The binder covers a surface of the bacterial large ribosomal subunit protein uL22 made up of two extended strands, the turn between them, and nearby loops and helices. Lysines and arginines are plentiful here, interspersed with prolines and other nonpolar residues.

Target sequence: MEARAVKKYIKSSPRKMRLVVDLIRNKRVDEAIAILKFSKRKTSKVIENTLLSAYSNLINKLDTGRIAQNEVLIKEAFVDGGPVLKRLLPAPQGRAFRIRKRTSHLTLVVETLMNEEEQAPTSPATGGEVTADEENETKN

Starting design, a helical minibinder of 64 residues: DIIFIILRIILEMIEEMDDDDEEMFMSLYNLNMFLYGKYEDDKKATSIIDKLMKKLVEKYNEDQ

The binder's second and third helices lie against the target segment from R87 to R102, and an acidic binder loop sits near target S12, K16 and K42. All structures and outcomes below are computational predictions, and real binding may differ. Mutations are always in the binder, and each mutant is made from and compared with the current lead, initially the starting design.

## Mutant 1: D19Y, Y29L, Y36W

Binder D19, in the acidic loop, forms a salt bridge with target K16. On helix 2, Y29 lies against target L89, P90 and F97 and hydrogen bonds to the P90 backbone, while binder Y36 rests on target P92.

Computed binding is about unchanged, and the mutations are not kept. Y19 has no stable partner, L29 retains target L89 and F97 without the hydrogen bond, and W36 reaches target P92 and Q93. Leucine appears to preserve enough nonpolar contact, though the other mutations could mask a cost.

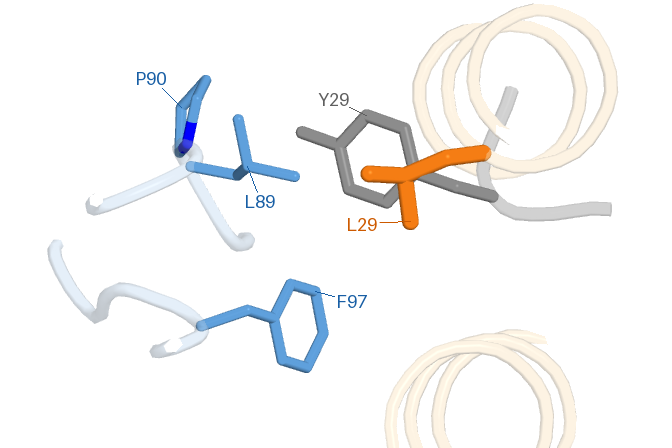
Y29L beside target L89, P90 and F97, with the old side chain in gray, the new one in orange and target residues in blue. Each close-up shows one of several predicted models, with close polar atoms joined by dashes; a bond that most other predictions lack is treated as absent in the text.

## Mutant 2: I2M, D50K

I2, on binder helix 1, makes no lasting contact with the target. D50, on helix 3, pairs with target R95.

This mutant is a better predicted binder and becomes the current lead. M2 stays out of the interface, and K50 only grazes target P92 and Q93. Trading a salt bridge for so little contact does not explain the gain, and the two mutations' shares cannot be separated.

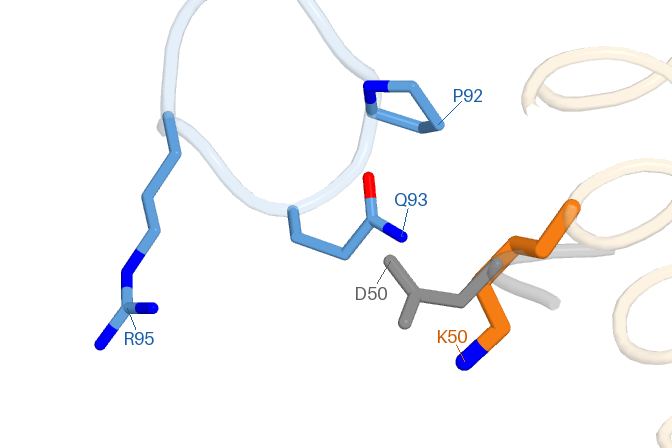
D50K with target P92, Q93 and R95.

## Mutant 3: F25L

The ring of F25, on binder helix 2, sits against target L89 and I99.

Leucine brings a large predicted loss, and the binder can no longer be placed reliably on the target. Since leucine is also hydrophobic, the size and flat shape of the ring probably matter for spanning these two target side chains.

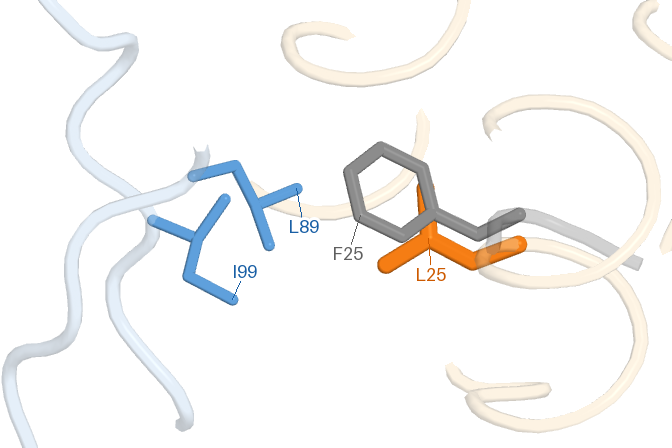
F25L with target L89 and I99.

## Mutant 4: D18E, D21N, E22D

All three binder residues form salt bridges: D18 with target K16, D21 with target K42, and E22, at the start of helix 2, with target K11 and R87.

Predicted binding holds level, so the current lead stays. E18 only brushes target K16, D22 does the same at target K42, and N21 has no steady partner. These particular salt bridges seem dispensable, perhaps because exposed charges are nearly as well satisfied by water.

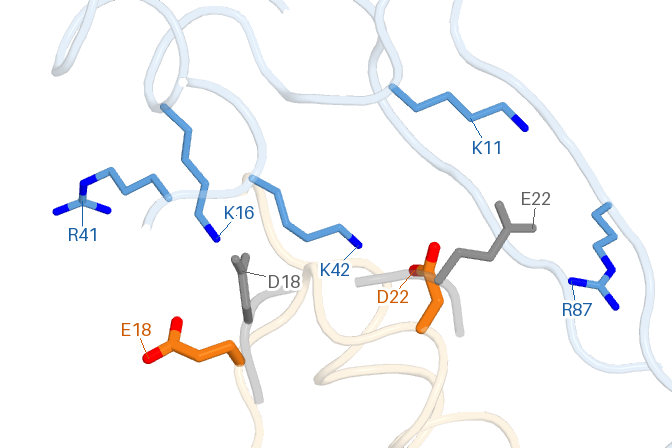
E22D and D18E with target K11, K16, R41, K42 and R87.

## Mutant 5: Y29R

Arginine replaces the binder tyrosine that contacts target L89, P90 and F97 and bonds to the P90 backbone.

Computed binding goes down sharply, with no trustworthy bound arrangement. A likely reason is that arginine brings a charge onto a nonpolar patch, on a target surface that is already strongly positive.

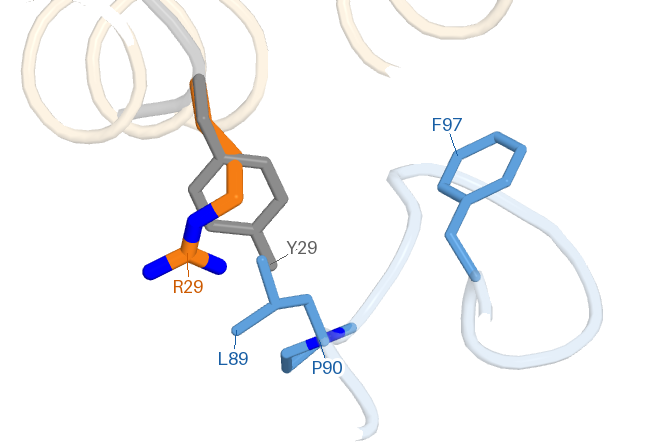
Y29R with target L89, P90 and F97.

## Mutant 6: Y29I, K50N, D63W

Binder Y29 covers target L89, P90 and F97, and binder K50 skims target P92 and Q93. D63, in the binder's tail, hydrogen bonds to target S13 and lies against target K16.

The result is a much poorer predicted binder whose position is too uncertain to assign contacts. Losing the ring at 29 or replacing the tail's acid with a bulky tryptophan could each contribute, but no mutation is isolated.

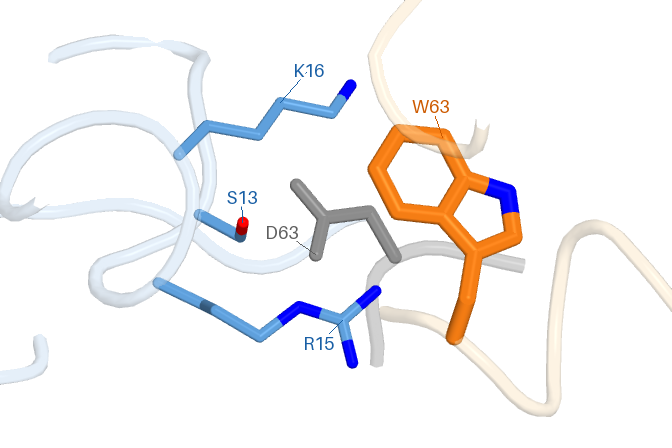
D63W with target S13, R15 and K16.

## Mutant 7: E22K, Y29H

On binder helix 2, E22 pairs with target K11 and R87, and Y29 occupies the patch formed by target L89, P90 and F97.

Together the mutations give a large predicted loss and leave no reliable model of the complex. Lysine may be repelled by the glutamate's former partners, and histidine offers a smaller, more polar ring than tyrosine. Either or both could be responsible.

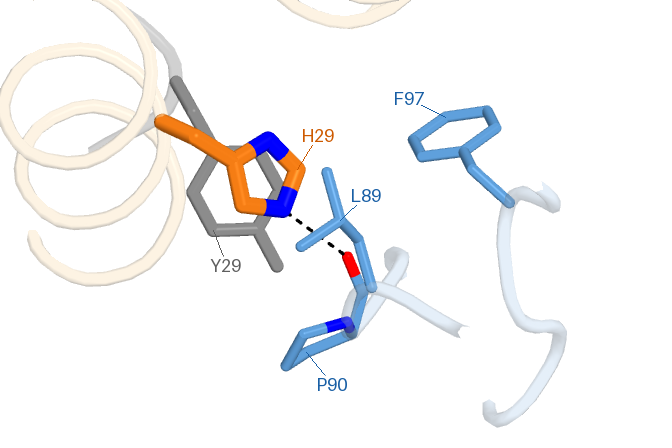
Y29H with target L89, P90 and F97.

## Mutant 8: Y36F

This mutation removes the hydroxyl from binder Y36, which rests on target P92.

There is essentially no change in computed binding, and tyrosine is retained. F36 still meets target P92 and also touches Q93, suggesting that the hydroxyl adds little here.

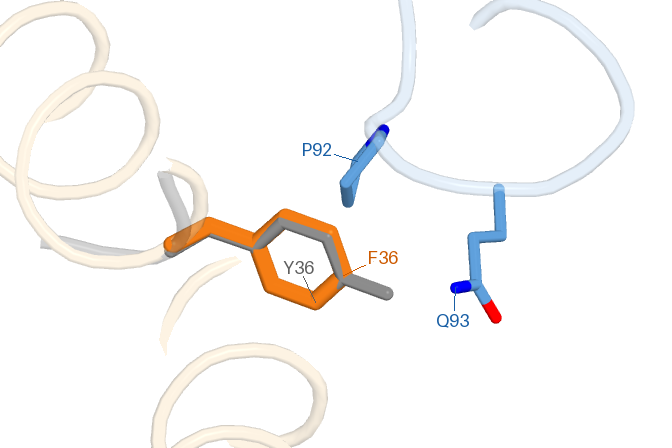
Y36F with target P92 and Q93.

## Mutant 9: Y36F, D63A, Q64R

Y36F, over target P92, now accompanies two tail mutations. Binder D63 contacts target S13 and K16, while binder Q64 hydrogen bonds to the backbone of target R100 and, through its own backbone, to target R102.

Computed binding drops steeply. F36 stays on target P92, A63 makes a backbone hydrogen bond to target R102, and R64 hardly reaches that residue. Because Y36F alone is neutral, the tail is the likely cause: removing an acid and adding a base should suit this positive surface poorly.

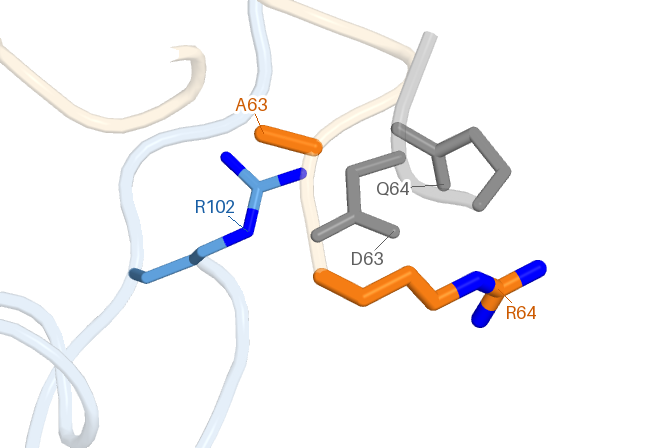
D63A and Q64R near target R102, with the old binder superimposed on the new pose.

## Mutant 10: D19P

In the binder's acidic loop, D19 forms a salt bridge with target K16, and its backbone hydrogen bonds to target K101.

Proline yields a predicted gain and is carried into the current lead. It gives up the salt bridge but keeps the backbone bond, and the tail's contacts shift so that binder D63 pairs with target K101. Proline restricts backbone motion and may hold the loop in a shape that fits the target.

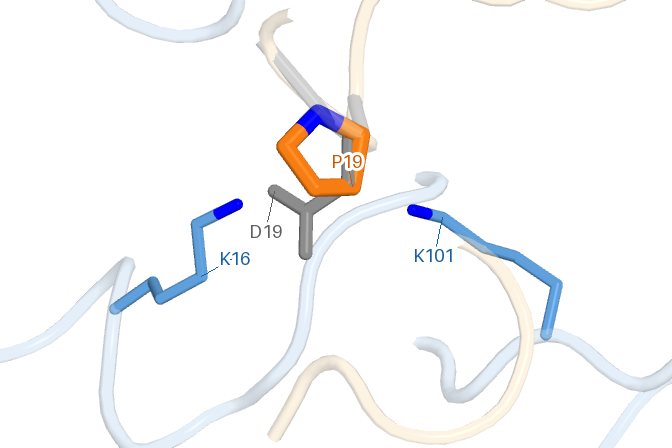
D19P with target K16 and K101.

## Mutant 11: G37K, K38L, K50M

G37 and K38, on binder helix 2, have no persistent target contacts. Binder K50 now lies against target Q93.

Computed binding goes up, and all three mutations join the current lead. M50 settles on target P92, while K37 and L38 remain outside the interface. Methionine plausibly suits the nonpolar proline ring, and replacing glycine may steady the helix, but the credit cannot be divided.

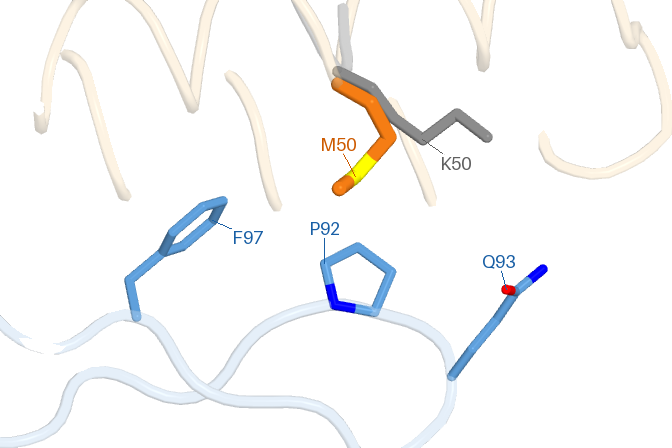
K50M with target P92, Q93 and F97.

## Mutant 12: D21E, Y29I

Binder D21 forms a salt bridge with target K42. Binder Y29 contacts target L89 and F97 and bonds to the backbone of P90.

This pair makes a far poorer predicted binder. E21 loses target K42, and I29 keeps only target L89. Unlike leucine in mutant 1, isoleucine misses target F97, and its branching near the backbone is less favorable in a helix. Mutant 4 tolerates losing the same salt bridge, so Y29I is the stronger suspect, though it is not tested alone.

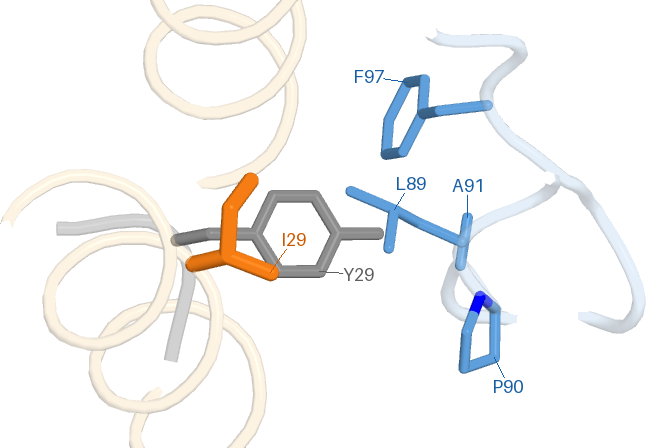
Y29I with target L89, P90, A91 and F97.

## Mutant 13: N61E

N61, at the end of binder helix 3, hydrogen bonds to the backbone of target R98 and R100 and sits against target I99 and R100.

The predicted loss is large. E61 keeps target I99 and the bond to R100, but the bond to R98 disappears, as do the salt bridges from binder D63 to target K16 and K101. An amide can both donate and accept hydrogen bonds along a strand edge, so the longer glutamate, which only accepts, is probably a poor match.

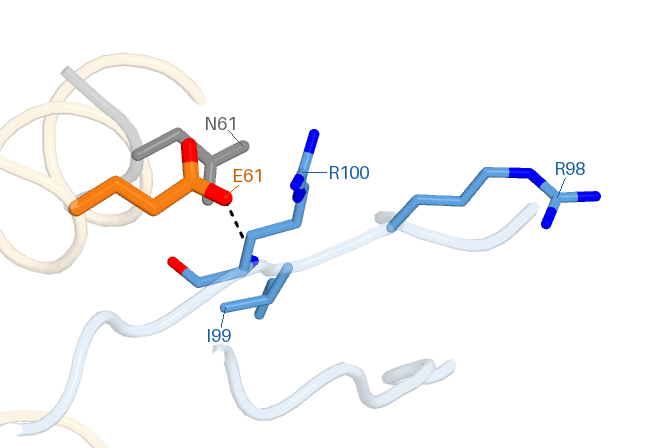
N61E with target R98, I99 and R100.

## Mutant 14: Y60I

Y60, on binder helix 3, lies across target I99 and K101.

With isoleucine, computed binding falls a long way. I60 makes only glancing contact with target I99, R100 and K101, and binder M26 and M33 lose their respective contacts with target L89 and A91. The shorter side chain seems unable to fill the ring's space, which may loosen the neighboring helix too.

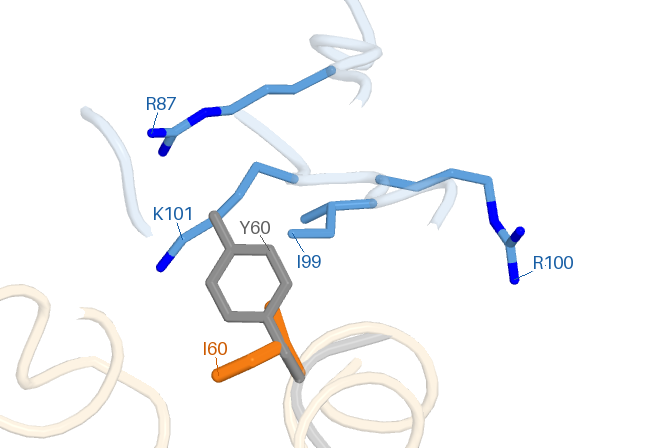
Y60I with target R87, I99, R100 and K101.

## Mutant 15: D21E, Y29K, M50Q

In the current lead, D21 pairs with target K42, Y29 engages target L89, F97 and the P90 backbone, and M50 rests on target P92.

A large predicted loss follows, and no dependable placement emerges. Lysine at 29 probably shares arginine's difficulty of putting charge on a nonpolar patch, although the other two mutations may add to the cost.

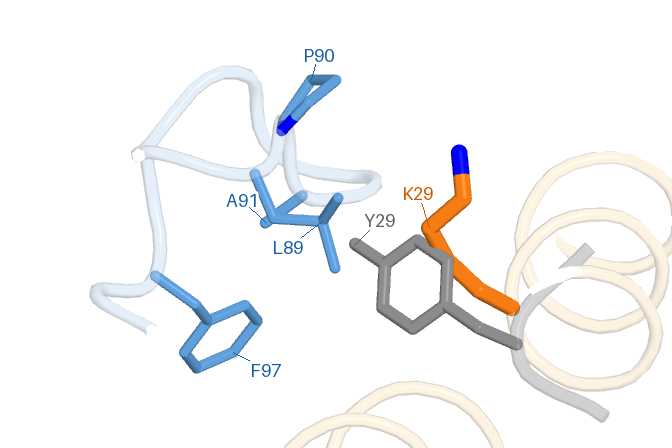
Y29K with target L89, P90, A91 and F97.

## Mutant 16: M50D

Binder M50, which contacts target P92, reverts to the aspartate of the starting design.

The reversion is a much poorer predicted binder. D50 finds no stable partner, not even target R95, and the acidic loop loses several links to target K16 and K101. A short, charged side chain appears ill suited beside the target's proline, which hints that removing it also helps in mutant 2.

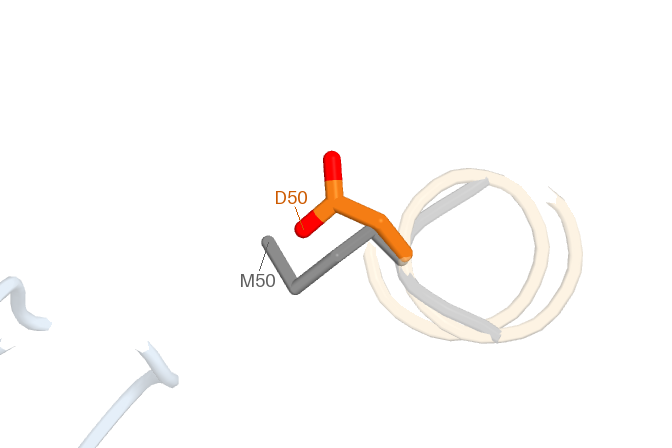
M50D with the old binder superimposed on the new pose and no target residue near enough to draw.

## Mutant 17: N61D

Aspartate has nearly the same shape as binder N61, which bonds to the backbone of target R98 and R100.

Computed binding goes down by a wide margin. D61 still fits against target I99 and R100 and bonds to the latter, but the R98 bond is lost, along with two salt bridges from binder D63. Both acids thus fare badly regardless of length, pointing to the missing amide donor or the added charge.

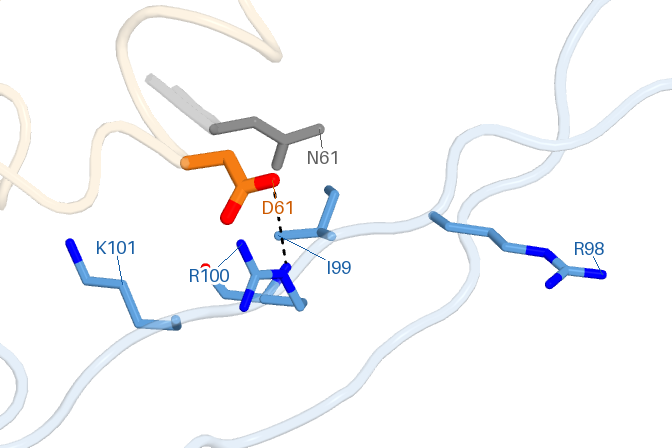
N61D with target R98, I99, R100 and K101.

## Mutant 18: Y29E, M33I, M53G

These binder residues surround the target's turn. Y29 meets target L89, P90 and F97, M33 covers target A91 and P92, and M53 reaches target P92 and F97 from helix 3.

The combination produces a large predicted loss, with no credible bound structure. It puts a charge on the nonpolar patch, strips away packing surface and introduces a flexible glycine into a helix, any of which could be responsible.

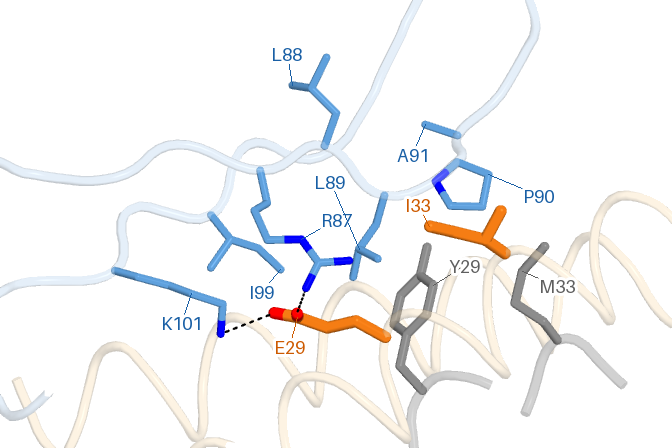
Y29E and M33I with target residues including L89, P90, A91 and I99.

## The best design and what the target favors

Mutant 11 is the best of the series and a far better predicted binder than the start, with a confidently modelled interface. It carries I2M, D19P, G37K, K38L and D50M.

Final sequence: DMIFIILRIILEMIEEMDPDDEEMFMSLYNLNMFLYKLYEDDKKATSIIMKLMKKLVEKYNEDQ

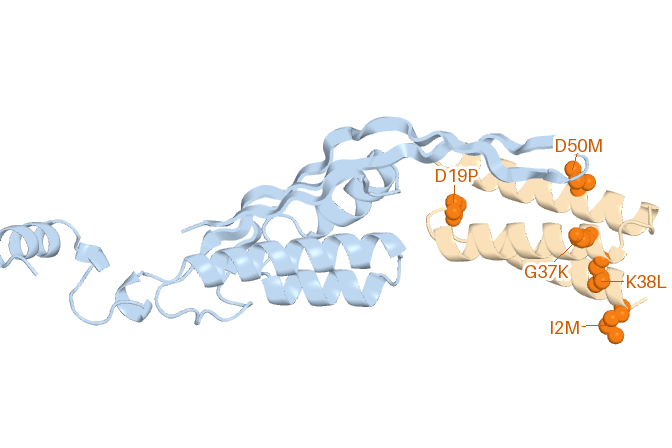
The whole final complex, with the target in pale blue, the binder in pale orange and side chains that differ from the start as orange spheres.

The predictions favor a binder that covers target L89, P92, F97 and I99 with large nonpolar side chains. Single mutations support aromatic rings at binder positions 25 and 60, and methionine over aspartate at 50. Position 29 suits tyrosine and tolerates leucine in one combination, whereas every mutant with a charged residue, histidine or isoleucine there is a much poorer predicted binder. Tyrosine or phenylalanine serves at 36. Binder M33 and M53 complete this surface, though neither is tested alone.

Along the target's strand edge, the predictions favor asparagine at binder position 61, bonding to the backbone of target R98 and R100. They also favor proline at 19 and appear to prefer a tail that keeps D63 and Q64, while the salt bridges of binder D18, D21 and E22 seem more forgiving. The changes to avoid are smaller aliphatic residues at 25 or 60, charge at 29, a more positive tail, and acids at 50 or 61. Even on this basic target, added negative charge is predicted to be a poor trade for nonpolar packing or a hydrogen bond to the backbone.